Biochemist: This site on the anti-restriction nuclease is largely helical, with many carboxylates around exposed methionine, isoleucine and tyrosine side chains. How does a nanobody cover the greasy part while satisfying charges that would otherwise stay in water?

The target sequence is: MIIDSQSVVQYTIKIDILEELYKFLPNLYYSIVNELVEELHLENNDFLIGTYKDLSKAGYFYVIPAPGKSIDDVLKTIMIYVHDYEIEDYFE

The starting nanobody is: QVQLQESGGGLVQAGGSLRLSCAASGNTDSIRSMGWYRQAPGKEREFVAAIDRKGLAVYADSVKGRFTISRDNAKNTVYLQMNSLKPEDTAVYYCASRRREYWGQGTQVTVSS

The two are predicted to dock like this:
């Protein structure tokens, strides 16, 4: 989907636990992140989310809410999905 | 397998309140986040609220400030407290696991004006 960038607001967010996962388990990081982005798009139609290709940007995401959608609500939705992976368990 | 069973629906006057419950049984260790969805006659099923195991919650805009989702992990039960009900809230309410692989049978909520 192509979105007119002048009509939307783009945010950059960092998800600390995913940045940490990349440092220790980079293959798992890519697997989880690919699935996370796919699931979020499959199940939600009121924001876009993606990764940056820059290797220094592990754990960072661009987020584009639909017009009128609160960025706070989008972030809560994203974090619910992230929490379901229980990433902390991989560090114990 | 997981079984989900809703309860607490009924008929209520506009402005009233109801509390829905969703009890999970079976292999409940596999359940993470849970949500409520609703379907009014002639409409598509729509998202209402979701909550993860840590208690983080998100709501549809149409119910914010009126509905509160909560969970009791020890009882494997999720609740939806519905206040200030409107006729537009009339629907069958379903609880579901995230990824929507497990669904309850639904409970009818009818709000009369």

Structural biologist: Every structure and change in binding here comes from computation, with nothing measured. Numbering is sequential along each chain and follows no antibody scheme.

At the start, the binder's CDR1 meets target Asp84 and Glu86, while CDR2 lies across target Lys76, Met79, Ile80 and His83 and forms salt bridges to Glu86 and Glu88. Arginines in CDR3 pair with target Glu35, Glu39 and Asp84. Each variant is built on the current lead, the best design so far, and compared with it.

Biochemist: With valine in place of the binder's Ile31 and threonine in place of Ala57, does binding go down?

Structural biologist: No, it is predicted to go up, and both replacements carry forward. Position 31 in CDR1 has no stable target contact either way, and position 57 in CDR2 still only grazes target Lys76 and Ile80. Binder Arg100 gains a hydrogen bond to the backbone of target Glu43, but the replaced residues' own contacts don't explain the improvement.

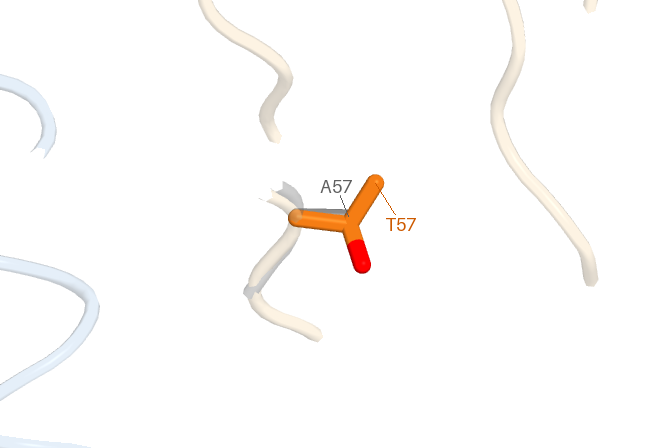
Threonine in place of Ala57, old side chain gray and new orange, with no target residue (blue in other close-ups) near enough to draw. Each close-up shows one of several predicted models, with close polar atoms joined by dashes; the text counts only contacts that most of the models share.

Biochemist: Does isoleucine in place of Arg32, with asparagine in place of Lys54, reduce affinity?

Structural biologist: Yes, predicted affinity falls sharply. In the current lead, Arg32 in CDR1 pairs with target Glu86, and Lys54 in CDR2 with target Glu88. The variant cannot be placed reliably, but removing two positive charges opposite carboxylates is a plausible cause.

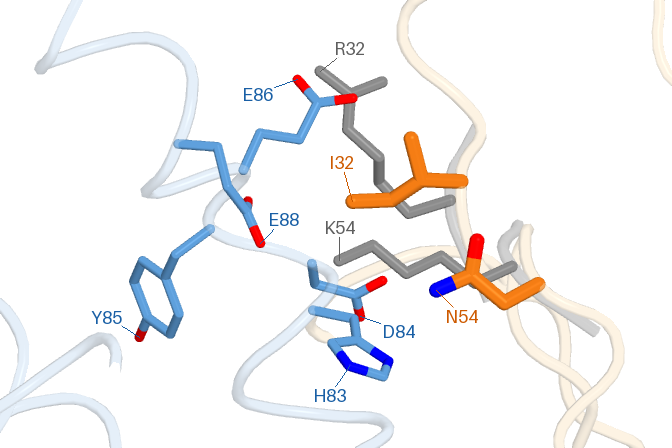
Isoleucine in place of Arg32 and asparagine in place of Lys54, with target His83, Asp84, Glu86 and Glu88.

Biochemist: Does arginine in place of Ser33 compromise binding relative to the current lead?

Structural biologist: Yes, severely in the prediction, with no trustworthy bound arrangement. Ser33 in CDR1 hydrogen-bonds to target Asp84 through both backbone and side chain. Arginine offers a complementary charge but is probably too large for so close an approach.

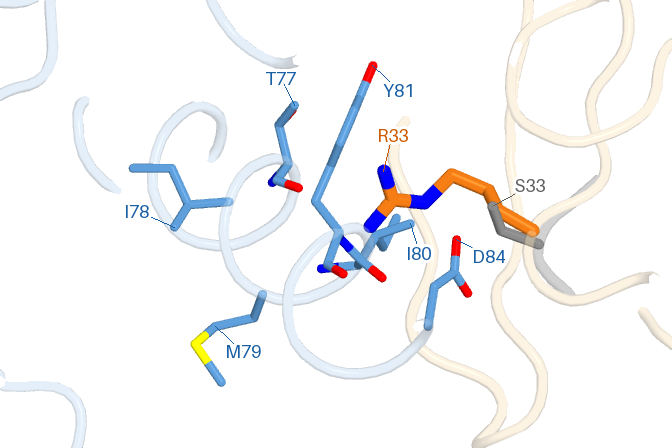
Arginine in place of Ser33, overlaid on the earlier pose, with target Ile80, Tyr81 and Asp84.

Biochemist: With leucine in place of both Val58 and Arg100, does binding drop?

Structural biologist: Yes, computed binding drops a long way. Val58 in CDR2 rests against target Lys76 and Ile80, whereas leucine meets Asp73 and Thr77 instead. In CDR3, Leu100 loses the hydrogen bond to target Glu43. Either change could be responsible.

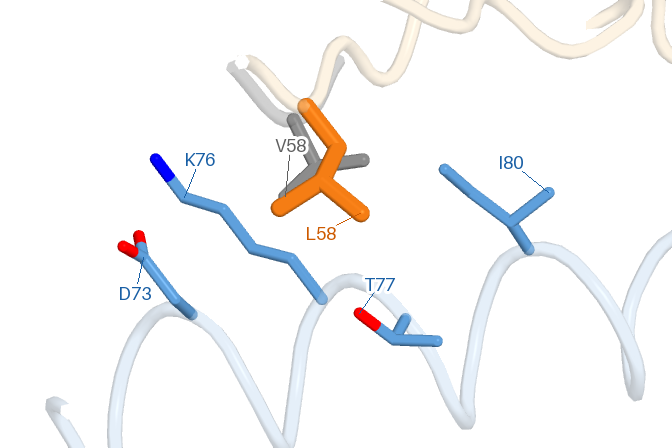
Leucine in place of Val58, with target Asp73, Lys76, Thr77 and Ile80.

Biochemist: Do lysine in place of Ser33 and glutamine in place of Asp52 lower affinity?

Structural biologist: Yes, expected affinity is far lower, and the variant's placement is uncertain. Asp52 in CDR2 normally sits against target Ile80 and hydrogen-bonds to His83. Both replacements lengthen short polar side chains, so crowding is a reasonable guess.

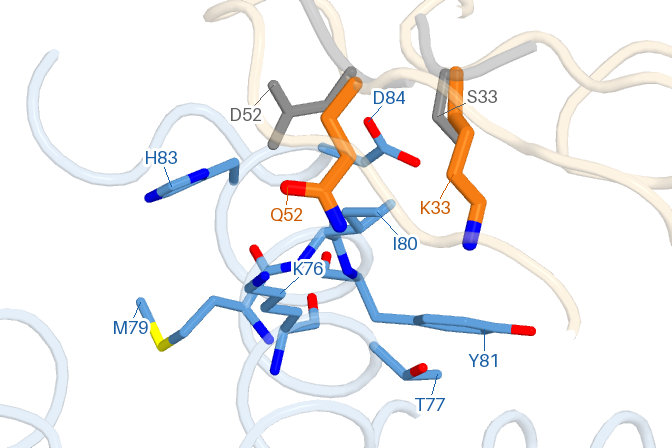
Lysine in place of Ser33 and glutamine in place of Asp52, overlaid on the earlier pose, with target Ile80, His83 and Asp84.

Biochemist: Is binding compromised by leucine in place of Ala50 and isoleucine in place of Leu56?

Structural biologist: Yes, the prediction is much worse, with no dependable complex. In CDR2, Ala50 just brushes target Ile80, while Leu56 covers target Lys76, Met79 and Ile80. Both positions stay hydrophobic, which suggests a problem of bulk or branching.

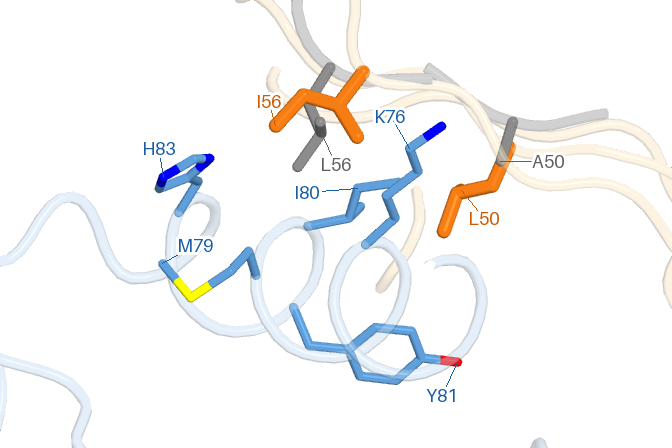
Leucine in place of Ala50 and isoleucine in place of Leu56, with target Lys76, Met79 and Ile80.

Biochemist: With proline in place of Ser33 and glycine in place of Val58, does binding go down?

Structural biologist: Yes, it is predicted to fall steeply. No clear binding mode emerges, but proline lacks the hydroxyl and backbone NH that serine can offer target Asp84, and glycine has no side chain to lay against target Lys76 and Ile80.

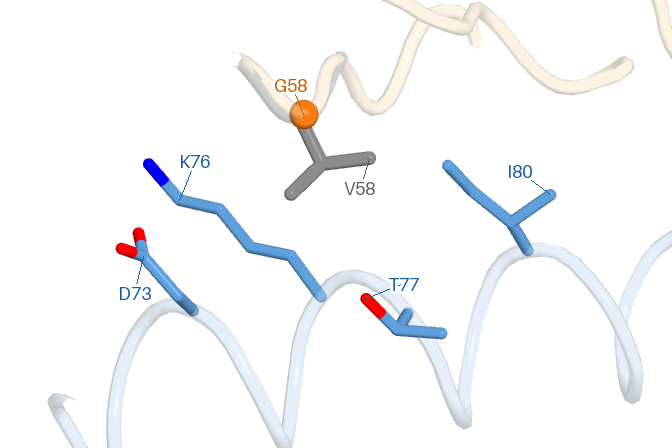
Glycine in place of Val58, overlaid on the earlier pose, with target Asp73, Lys76, Thr77 and Ile80.

Biochemist: Does histidine in place of Arg99 reduce affinity?

Structural biologist: No, modelled affinity seems about steady, and the current lead stays. This CDR3 position trades salt bridges with target Glu35 and Glu39 for a hydrogen bond to Glu39, so those bridges apparently add little in this arrangement.

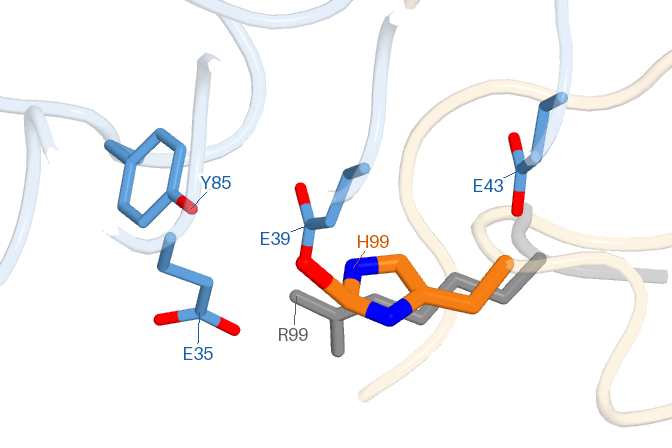
Histidine in place of Arg99, with target Glu35, Glu39 and Glu43.

Biochemist: Does asparagine in place of Arg98 compromise binding?

Structural biologist: No, it is a predicted improvement and joins the current lead. Arg98 in CDR3 forms a salt bridge with target Asp84, which asparagine hardly reaches. Binder Arg99 now takes up Asp84 and releases target Glu35, while binder Arg100 loses its bond to target Glu43. Perhaps Arg99 serves Asp84 better once its positive neighbour is gone.

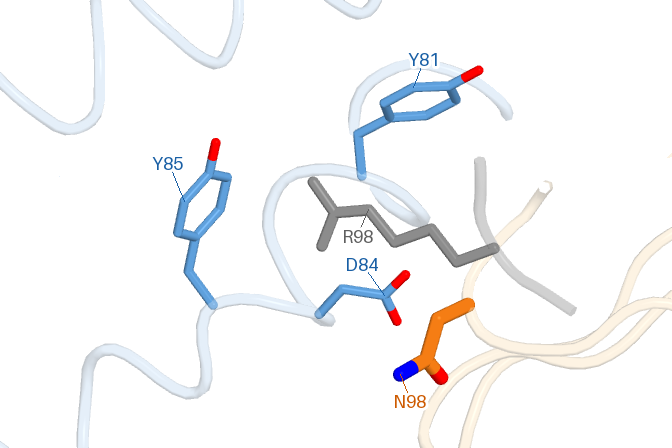
Asparagine in place of Arg98, with target Tyr81, Asp84 and Tyr85.

Biochemist: With threonine in place of both Ser33 and Asp52, does binding decline?

Structural biologist: Yes, computed binding declines greatly, with no reliable orientation. Threonine can still form hydrogen bonds, but its branch may disturb the fit that the original residues make with target Asp84 and His83.

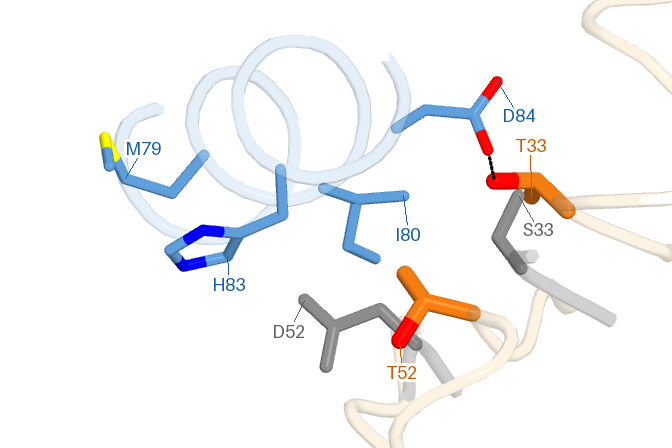
Threonine in place of Ser33 and Asp52, with target Ile80, His83 and Asp84.

Biochemist: Does asparagine in place of Thr57 lower affinity?

Structural biologist: No, predicted affinity is roughly level, so threonine stays. Both residues only skim target Lys76 and Ile80, which probably leaves little to gain or lose.

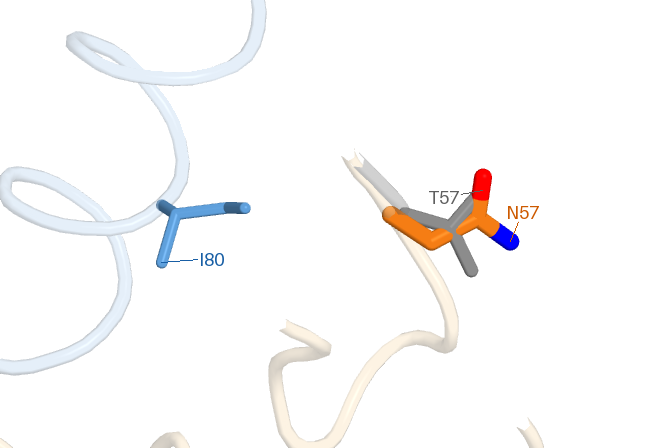
Asparagine in place of Thr57, with target Ile80.

Biochemist: Do lysine in place of Arg32 and threonine in place of Ser33 compromise binding?

Structural biologist: Yes, the predicted loss is large. Lysine keeps arginine's hydrogen bond to the backbone of target Asp84 but loses contact with Glu86. Threonine presses against target Ile80 and keeps the side-chain hydrogen bond to Asp84, yet loses the one made by serine's backbone. Its extra methyl may displace the loop, though the pair doesn't isolate that.

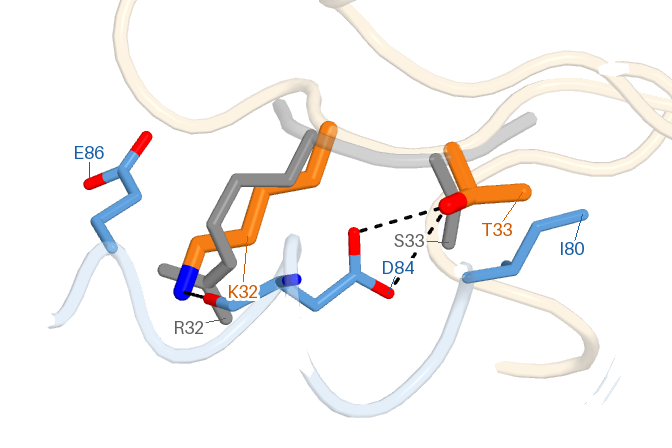
Lysine in place of Arg32 and threonine in place of Ser33, with target Ile80, Asp84 and Glu86.

Biochemist: With valine in place of Ala50 and histidine in place of Arg99, does binding go down?

Structural biologist: Yes, it is expected to. Valine makes fuller contact with target Ile80. Histidine stays against target Tyr81 but exchanges salt bridges to Glu39 and Asp84 for a hydrogen bond to Asp84. Arg99 may matter more now that Arg98 is gone, or valine may crowd the helix.

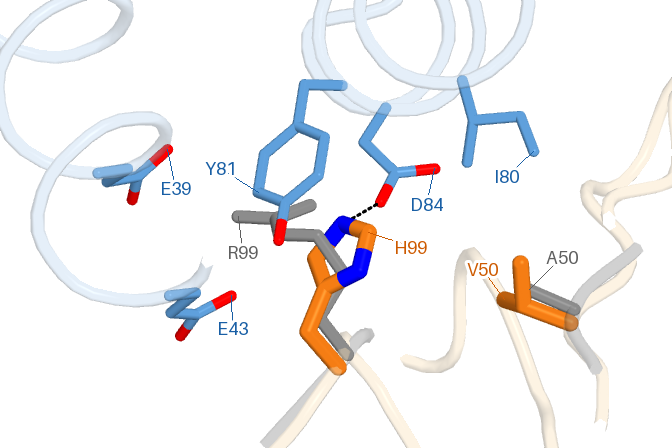
Valine in place of Ala50 and histidine in place of Arg99, with target Glu39, Ile80, Tyr81 and Asp84.

Biochemist: Does lysine in place of both Arg32 and Glu101 reduce affinity?

Structural biologist: No, predicted affinity increases, and both enter the current lead. Lys32 trades the hydrogen bond to the backbone of target Asp84 for a salt bridge with Glu86, and binder Arg99 settles against Asp84. Position 101 in CDR3 has no lasting target contact, but reversing its charge may suit this acidic surface. Neither replacement can take sole credit, though the result makes Thr33 the likelier culprit in the earlier pairing with Lys32.

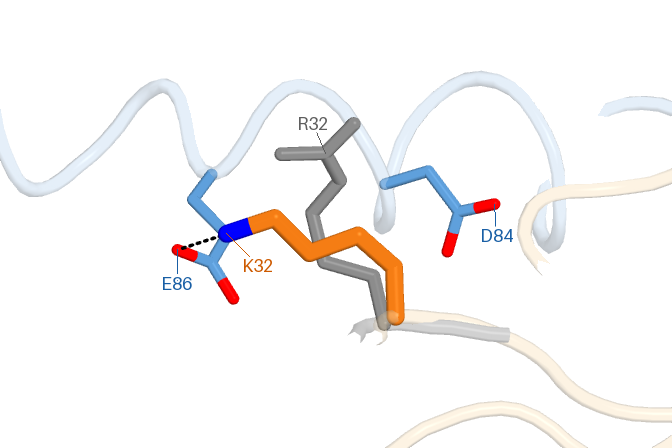
Lysine in place of Arg32, with target Asp84 and Glu86.

Biochemist: Do asparagine in place of Asp52 and serine in place of Lys54 compromise binding?

Structural biologist: Yes, heavily in the prediction, leaving no convincing complex. Both original residues lie against target His83. Asparagine may alter the hydrogen bonding there, and serine cannot replace lysine's salt bridge to target Glu88.

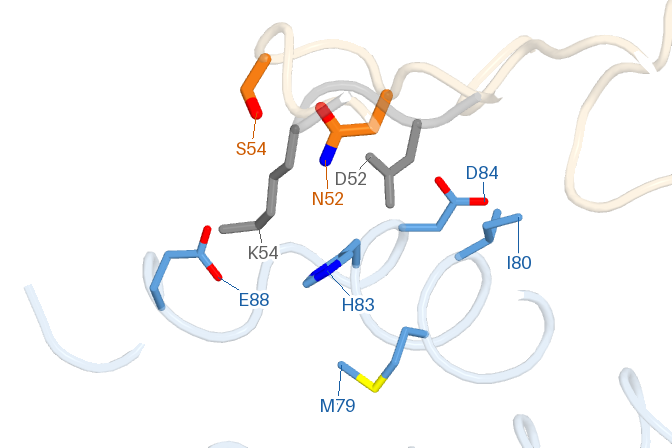
Asparagine in place of Asp52 and serine in place of Lys54, with target Ile80, His83 and Glu88.

Biochemist: With leucine in place of Arg99, does binding fall?

Structural biologist: Yes, modelled binding falls sharply. Leucine retains contact with target Tyr81 but loses the salt bridges to Glu39 and Asp84. Binder Lys32 gains a hydrogen bond to the backbone of Asp84, apparently too little to offset the missing charge.

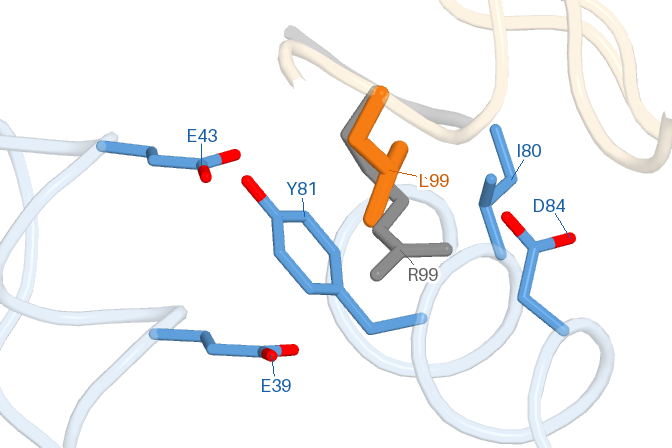
Leucine in place of Arg99, with target Glu39, Tyr81 and Asp84.

Biochemist: Does serine in place of Asp52 reduce affinity?

Structural biologist: Yes, computed affinity is far lower. Serine still hydrogen-bonds to target His83, which binder Leu56 now also touches, but binder positions 52 and 58 both lose their packing against target Ile80. A hydrogen bond alone seems insufficient, and aspartate's shape or charge may help seat CDR2.

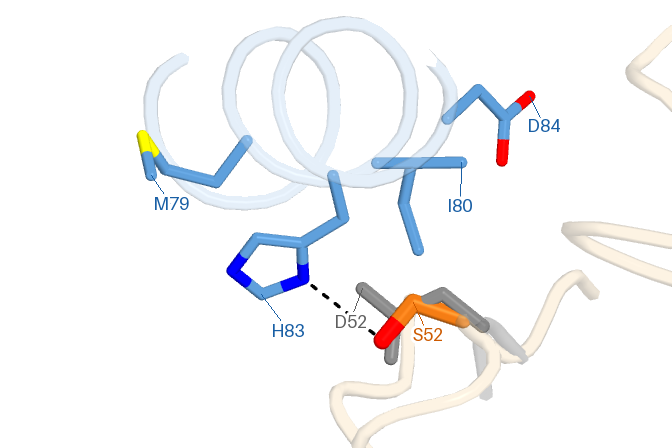
Serine in place of Asp52, with target Ile80 and His83.

Biochemist: Does lysine in place of Arg99 compromise binding?

Structural biologist: Yes, it is predicted to weaken it. Lysine preserves the salt bridges to target Glu39 and Asp84 and the contact with Tyr81, but no longer packs against Asp84. Arginine's broad, flat guanidinium probably supplies a fit beyond its charge.

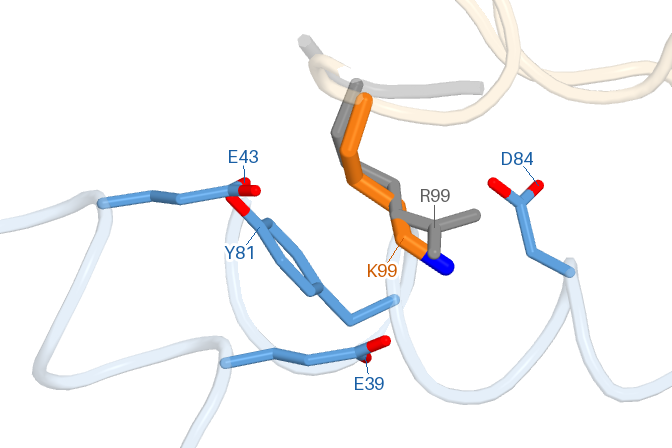
Lysine in place of Arg99, with target Glu39, Tyr81 and Asp84.

Biochemist: With tyrosine in place of Leu56 and serine in place of Thr57, does binding go down?

Structural biologist: Yes, by a wide predicted margin. Tyrosine keeps target Met79 and reaches His83 but gives up Lys76 and Ile80. Position 57 only grazes target Lys76 either way, so tyrosine is the likelier cause, though it isn't isolated.

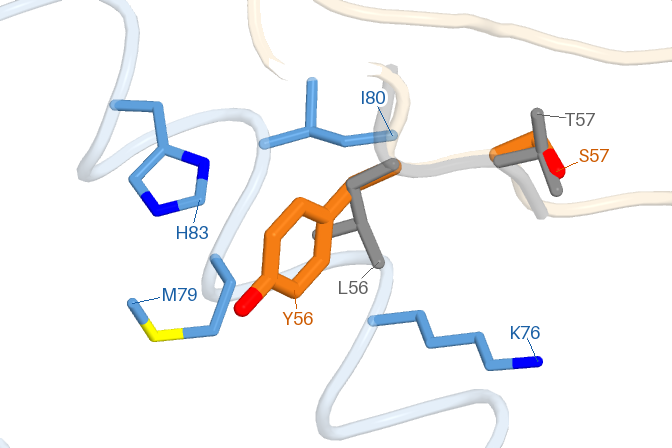
Tyrosine in place of Leu56 and serine in place of Thr57, with target Lys76, Met79, Ile80 and His83.

Biochemist: Which design comes out best overall?

Structural biologist: The one carrying Val31, Lys32, Thr57, Asn98 and Lys101. Its predicted binding is far better than the starting nanobody's, and its interface is modelled with confidence.

Its sequence is: QVQLQESGGGLVQAGGSLRLSCAASGNTDSVKSMGWYRQAPGKEREFVAAIDRKGLTVYADSVKGRFTISRDNAKNTVYLQMNSLKPEDTAVYYCASNRRKYWGQGTQVTVSS

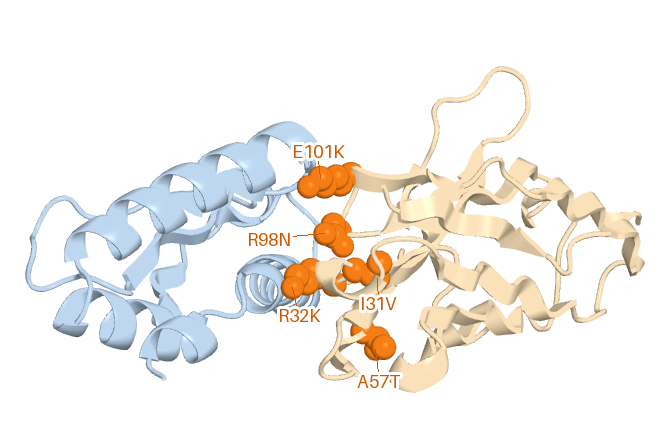
The whole final complex, target pale blue and binder pale orange, with side chains that differ from the start as orange spheres.

Biochemist: What does this target want from a binder, then?

Structural biologist: The predictions favor a compact centre surrounded by well-placed positive charges. At the centre, binder Ser33 hydrogen-bonds to target Asp84, binder Asp52 engages target His83 and Ile80, and the binder's aliphatic Leu56 and Val58 cover the patch around Ile80. Further out, binder Lys32 and Arg53 pair with target Glu86, binder Lys54 with target Glu88, and binder Arg99 with target Glu39 and Asp84. Charge is not favored everywhere, since neutral asparagine does better than arginine at binder position 98.

The predictions argue against enlarging Ser33, shortening Asp52, or replacing Arg99 once Asn98 is present. Reshaping Leu56 or Val58, adding bulk at Ala50 and neutralizing binder positions 32 or 54 also look unfavorable, though that evidence comes only from paired replacements.